Designing a minibinder against a CheY-like receiver domain

The target was a CheY chemotaxis protein, or a CheY-like receiver (REC) domain, from Algoriphagus.

Target sequence: MELEEFLKNIILVDDDPSFHLIAKKNLSKIEVRIPFISLYDGNQLMDAISKKDHLALSDYSNLVFLDLNMPEMDGWQFLEEFSQLDQSLQKRFFIVILTSSISLSERNRGLSYPMVKGYYHKPMNKNGIQGILDDYLAKVTPQED

Starting minibinder sequence: SKFKEEYKEVRKSPGSPDYKELALQLGKKIVKEEYGEEVSEEELENYIEERKDNLAYLVKLHIEDYEAEQ

Predicted starting complex, target first:
């Protein structure tokens, strides 16, 4: 499958342990073999980035599901700090928001961040995860010229 | 996984599985694994109540895994 040519890590940033289990279960149901990394707030992802903990180096090779409502460093604070990183570092990450909020103003705000490539709602079944992976692949695959 | 073993035990009971009871047991396991044995009863009840829909959905996923292995 072409997915593994581009995608090296799936990273969930969410403070709820039960949602990490849900995501892992749904990924296994669609037979995705990409390593799954559980992080519980925005600080943990920023720490992994700064310490060069072995995240993938290729463009868009790290797919991030980012929750907005987290204690300590929420998703908004993370996006602000992430936006200040070097552009070549930012480009390693394909960030999508995954939230329980149905607020249109939050959706518009989230999509106003240039590094945010998608906005999706919880809860997410296996068809929902497959759709996100399909959108990812469509966006990272070079277009024919 | 550990949940599959517990599902098998519950399925042996007469009648159908109680998703609510399975969700409670799953919530207790998550709290024990994440926070240890020292969590107060009130903290446990709050965790489970705040996440009851997620826990119920997770129970459904475990049952689907068990049935797929049959």
């Amino acid at each position: 499958m072409e997915l593994e040519e581009f995608l090296k890590n799936i990273i969930l940033v969410d403070d709820d342990p039960s949602f990490h289990l849900i995501a892992k279960k749904n990924l296994s149901k669609i037979e995705v073999r990409i390593p799954f990394i559980s992080l519980y707030d925005g600080n943990q992802l920023m720490d992994a980035i700064s310490k060069k903990d072995h995240l993938a180096l290729s463009d868009y090779s790290n797919l991030v599901f980012l929750d907005l409502n987290m204690p300590e460093m929420d998703g908004w604070q993370f996006l602000e700090e992430f936006s200040q990183l070097d552009q070549s570092l930012q480009k390693r990450f394909f960030i999508v928001i995954l939230t329980s909020s149905i607020s249109l103003s939050e959706r518009n705000r989230g999509l106003s961040y240039p590094m945010v490539k998608g906005y999706y709602h919880k809860p997410m079944n296996k068809n929902g995860i497959q759709g996100i992976l399909d959108d990812y692949l469509a966006k990272v695959t070079p277009q024919e010229d | 996984s550990k949940f599959k073993e517990e599902y098998k035990e519950v399925r042996k009971s007469p009648g159908s599985p109680d998703y609510k009871e399975l969700a409670l047991q799953l919530g207790k396991k998550i709290v024990k694994e994440e926070y240890g044995e020292e969590v107060s009863e009130e903290e446990l009840e709050n965790y489970i109540e705040e996440r009851k829909d997620n826990l119920a959905y997770l129970v459904k996923l475990h049952i689907e895994d068990y049935e797929a292995e049959q």

Every structure and every effect on binding described here came from computation, not from experiment.

Round 1. Within the binder, the L55T change decreased predicted affinity for the target. The replacement put a smaller, more polar side chain into the binder's fourth helix. Neither the starting design nor the variant settled into a reliable position on the target, so there were no contacts to explain the loss. The starting design remained the template, the sequence on which the next replacement was made.

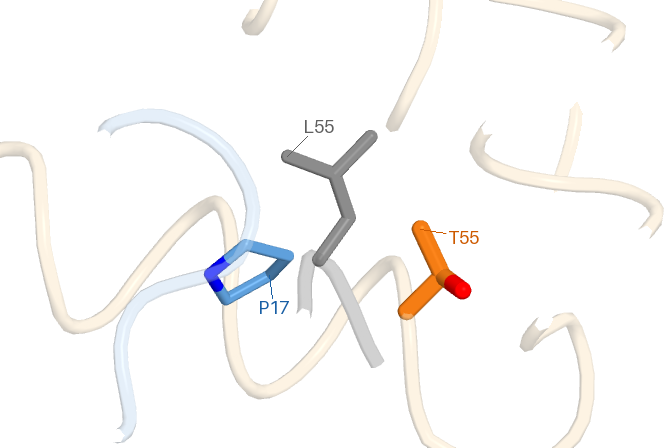
L55T near target P17, with the old binder laid onto the new pose; in the close-ups, the old side chain is gray, the new one orange and target residues blue. The close-ups each come from a single predicted structure, whose polar contacts are dashed; the text goes by what most predictions agree on, which may be fewer bonds.

Round 2. The D65Q variant was dropped, as it was predicted to bind the target worse. It traded a negative charge farther along the fourth helix for a longer, neutral amide. The binder's placement was again uncertain before and after, so the loss could not be traced to any particular partner on the target.

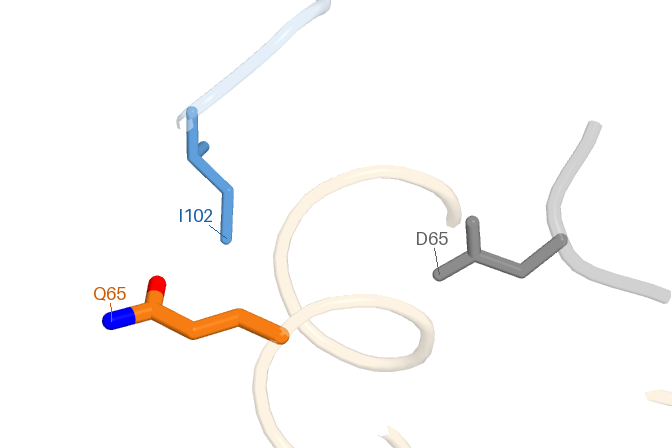
D65Q near target I102, with the old binder laid onto the new pose.

Round 3. When L58V went into the binder, predicted affinity fell. Valine kept this fourth-helix position hydrophobic, but it is shorter than leucine and generally less comfortable in a helix. With neither version docking convincingly, it was unclear whether either property mattered, and the template stayed as it was.

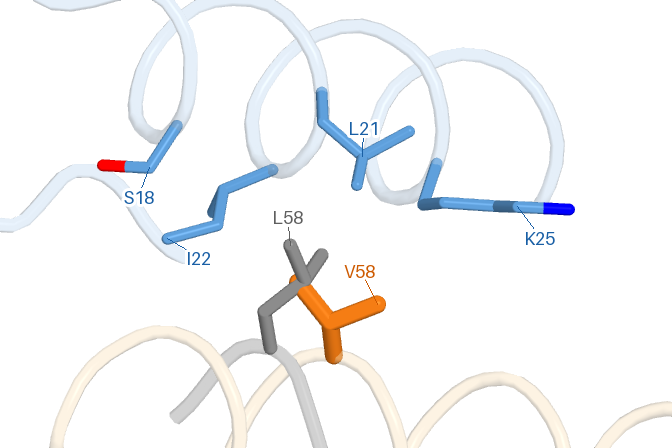
L58V with target S18, L21, I22 and K25.

Round 4. On this prediction, A23V made binding much stronger. The binder now took up a credible position on the target, yet V23, in its second helix, made no consistent contact there. The larger hydrophobic side chain may have improved packing inside the binder and steadied the binding surface, though that was only an inference. The A23V design became the template.

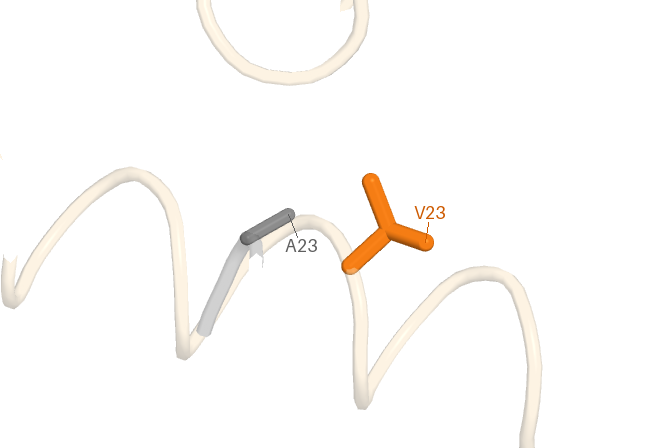
A23V, with no target residue close enough to be drawn.

Round 5. The model suggested that K2N left affinity far lower than before. This residue sat in a loop at the binder's N-terminus and had no stable contact with the target as either lysine or asparagine. Elsewhere, binder Y35 lost its hydrogen bond to target Y40, and binder V39 stopped packing against target P17. Those losses may have contributed, but how the replacement brought them about was not evident. It was discarded.

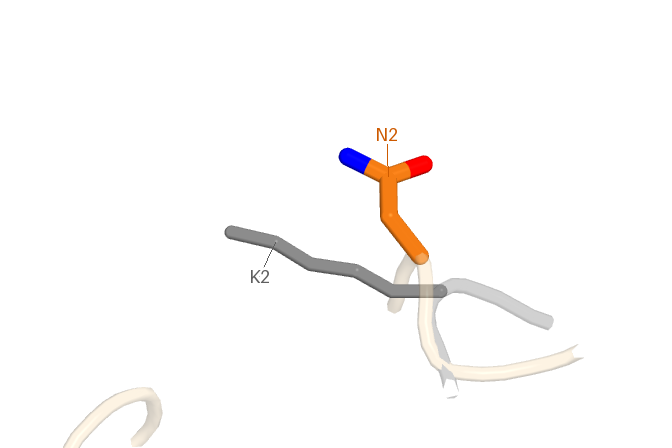
K2N, with no target residue close enough to be drawn.

Round 6. The E6D change left the binder's predicted affinity about the same. It shortened a side chain in the first helix by one carbon and preserved the negative charge. Neither residue engaged the target consistently, which fitted the lack of an effect. The template kept E6.

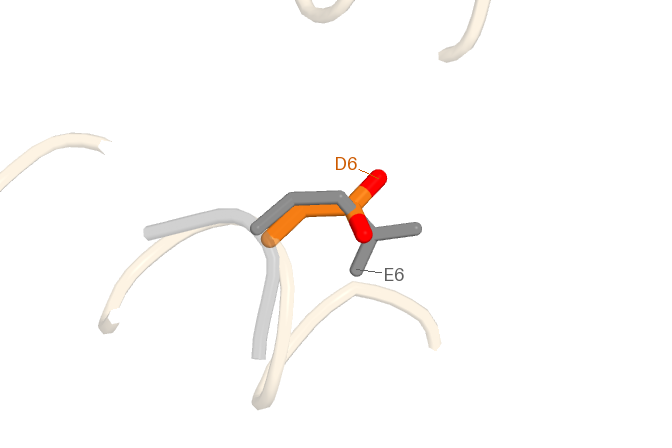
E6D, with no target residue close enough to be drawn.

Round 7. The E67I variant was predicted to bind far worse and was dropped. E67, near the end of the binder's fourth helix, had no lasting contact with the target, yet with a hydrophobic isoleucine in its place the binder no longer docked reliably. The contacts offered no explanation for so large a change.

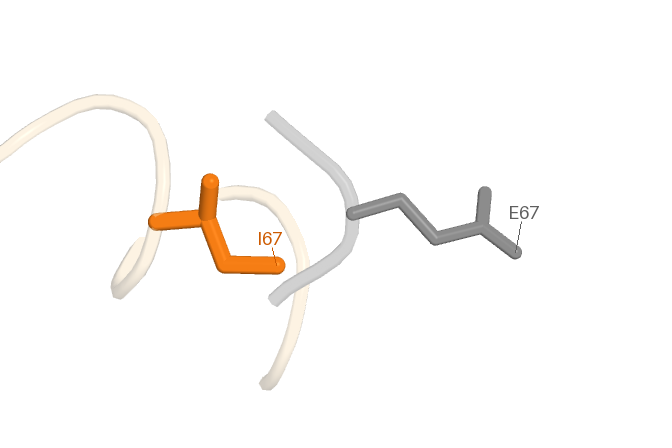
E67I, with the variant laid onto the earlier design's pose and no target residue close enough to be drawn.

Round 8. With L58F in the binder, predicted affinity fell sharply. In the template, L58 nestled against S18, L21 and I22 on a target helix, while the phenylalanine variant had no dependable pose. A rigid aromatic ring was probably too bulky for that spot. Together with the loss for valine in round 3, this suggested a site that wanted leucine's particular size and shape, and L58 stayed.

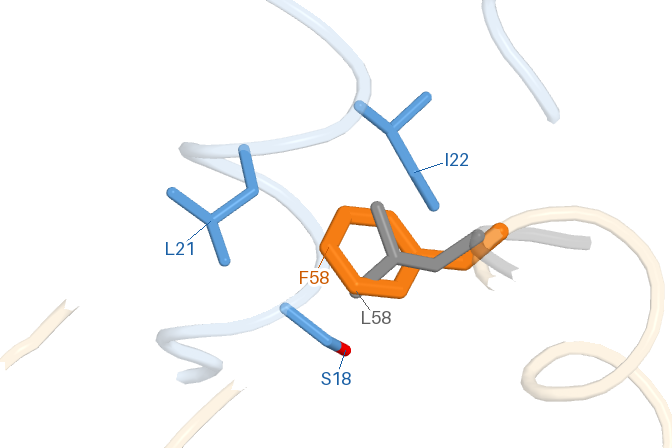
L58F with target S18, L21 and I22, the variant laid onto the earlier design's pose.

Round 9. R51Y was predicted to make binding weaker. Binder R51, in the fourth helix, formed a salt bridge with target D15 and lay against D16, two neighboring acidic residues in a loop. Tyrosine still rested on D16 and made a hydrogen bond to D15, but it brought no positive charge. A neutral hydrogen bond was apparently a poor substitute for the ion pair, and the template kept its arginine.

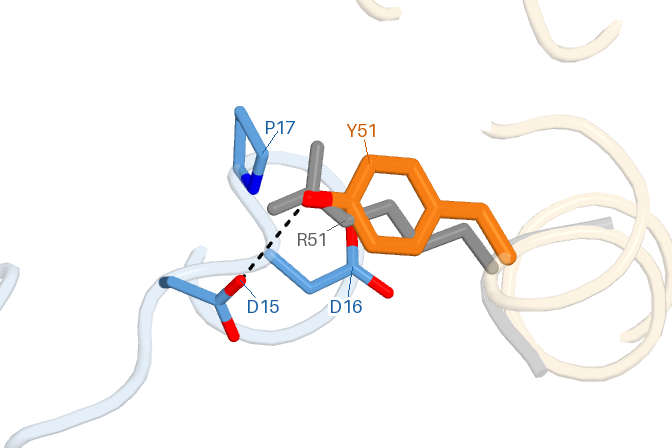
R51Y with target D15, D16 and P17.

Round 10. According to the model, I30T left affinity much lower than before. I30, in the binder's second helix, only grazed target L21, and the threonine variant could not be placed with confidence. So faint a contact hardly accounted for the loss. Isoleucine may also have supported the binder's own hydrophobic packing, a job that a smaller, polar residue would do less well. The replacement was not kept.

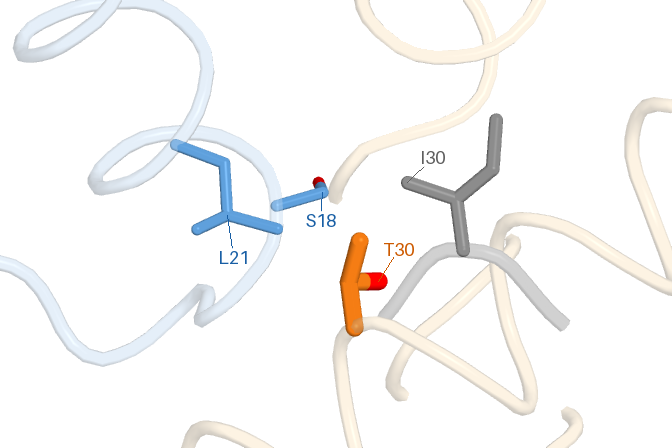
I30T with target S18 and L21, the variant laid onto the earlier design's pose.

Round 11. Within the binder, the H62W change greatly decreased predicted affinity. H62 sat one turn beyond L58 on the fourth helix and leaned on target K25. With tryptophan there, the complex lost its well-defined arrangement. Aromatic rings can pack well along a lysine side chain, but the larger double ring may not have fitted where the compact histidine did. H62 was retained.

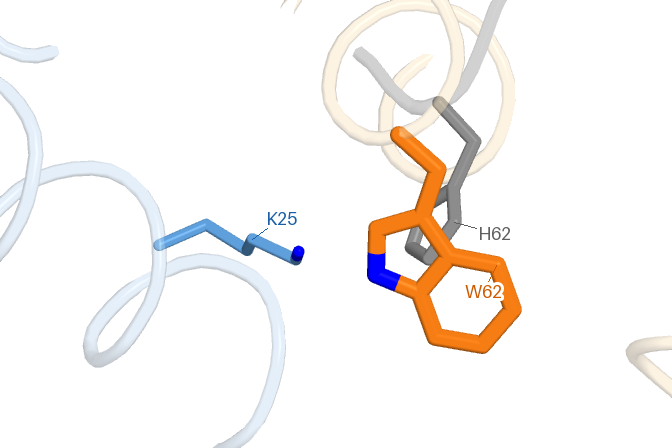
H62W with target K25.

Round 12. The L61F variant was another drop, with far worse predicted binding. Binder L61, also on the fourth helix, packed against target I22 and K25, whose long carbon chain offers some hydrophobic surface. Phenylalanine left the binder without a trustworthy pose. As at positions 58 and 62, the likely trouble was extra bulk where the two helices already lay close together.

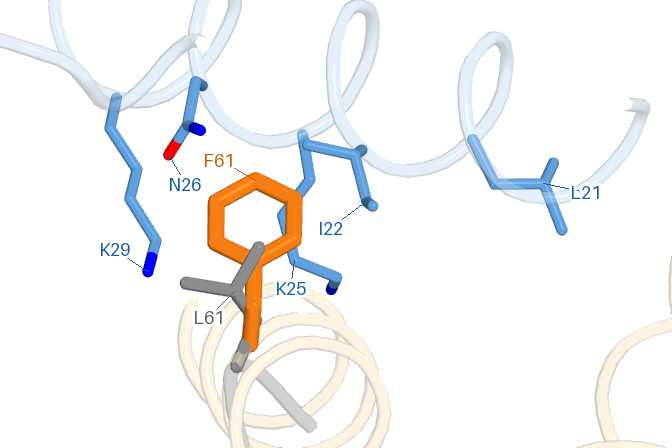
L61F with target L21, I22, K25, N26 and K29, the variant laid onto the earlier design's pose.

Round 13. When I48S was put into the binder, predicted affinity rose. The position lay in a loop just before the fourth helix, and neither residue made steady contact with the target. Some contacts elsewhere actually disappeared: binder V31 left target S18, and binder Y35 lost both its hydrogen bond to the backbone of target P17 and its packing on L21. The contacts therefore did not explain the gain, though a small, polar serine may have let the loop position the helix better. The design carrying A23V and I48S became the template.

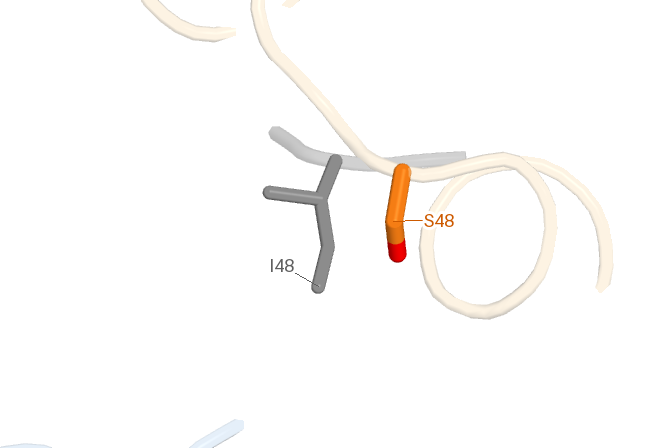
I48S, with no target residue close enough to be drawn.

Round 14. On this prediction, L58V made binding weaker, as it had in the starting design. Valine touched the same target residues as leucine: S18, L21 and I22. Binder Y35 shifted its packing from target Y40 to L21, and binder E64 gained a salt bridge with target K29, but the variant still fell short. The shorter side chain probably filled the site less snugly, a reminder that having the same neighbors does not guarantee the same fit. L58 was kept.

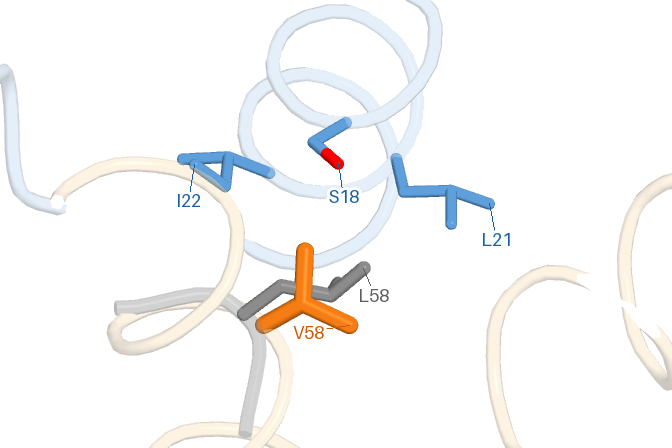
L58V with target S18, L21 and I22.

Round 15. The model suggested that R51Y left affinity far lower on this template. Binder R51 now formed salt bridges with both target D15 and D16, as well as packing on D16. Tyrosine lay against both aspartates and hydrogen-bonded to D15, while binder Y35 picked up a contact with target L21. The penalty was larger than in round 9, plausibly because two ion pairs were given up instead of one. The arginine stayed.

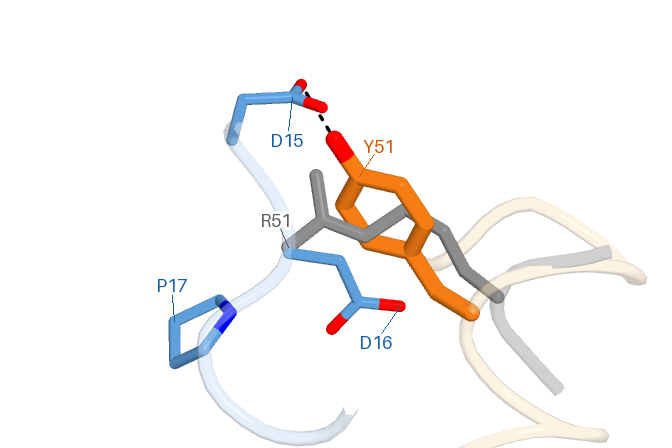
R51Y with target D15, D16 and P17.

Round 16. The E67I change did not appreciably alter predicted affinity this time, and it was not adopted. Neither glutamate nor isoleucine held a contact with the target. The same replacement had been very costly in round 7, before I48S, so its effect seemed to depend on the rest of the binder rather than on any direct interaction at position 67.

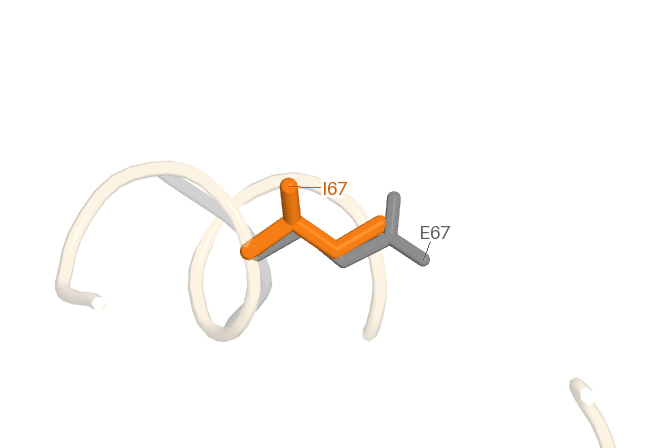
E67I, with no target residue close enough to be drawn.

The best design overall was the template from round 13, carrying A23V and I48S. It was predicted to bind far better than the starting design, with a confidently modelled interface.

Final sequence: SKFKEEYKEVRKSPGSPDYKELVLQLGKKIVKEEYGEEVSEEELENYSEERKDNLAYLVKLHIEDYEAEQ

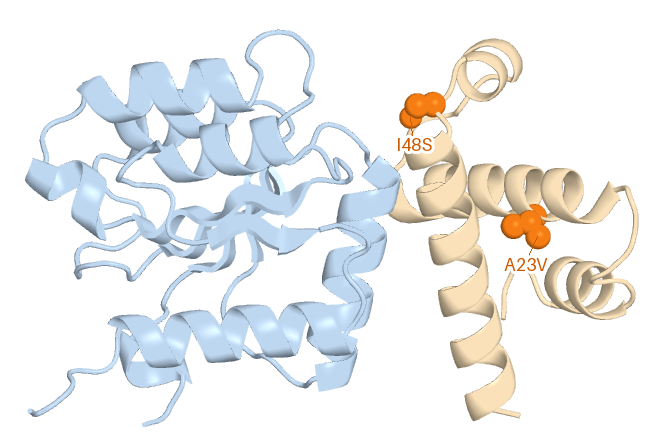
The whole final complex, with the target in pale blue, the binder in pale orange and the side chains that differ from the start as orange spheres.

For this target, the predictions favored a binder helix laid along the target helix that carries S18, L21, I22 and K25. Binder L58 and L61 formed the hydrophobic center, with Y57 beside them on target I22 and H62 on K25. The preference was for leucine at 58 and 61 and the compact histidine at 62. Larger aromatic rings at any of the three were worth avoiding, as was the shorter valine at 58.

Around that center, the predictions favored complementary charges. Position 51 wanted a positive side chain, here arginine, for target D15 and D16, and tyrosine was no substitute. At the other end, acidic binder D65 paired with target K25 and K29, although its only replacement, the unfavorable glutamine, was tested before the binder had a reliable pose. Binder E50 formed a salt bridge with target K122 and a hydrogen bond to S100, while N54 hydrogen-bonded to D16 and touched I22. From the second helix, binder E34 rested on target L21, and Y35 on P17 and Y40. Those four positions and Y57 were never varied, so their best side chains remained unknown.

Finally, the predictions favored valine at binder position 23 and serine at 48, and disfavored threonine at 30 and asparagine at 2. These positions had little or no contact with the target, so a residue's absence from the interface did not make it safe to replace.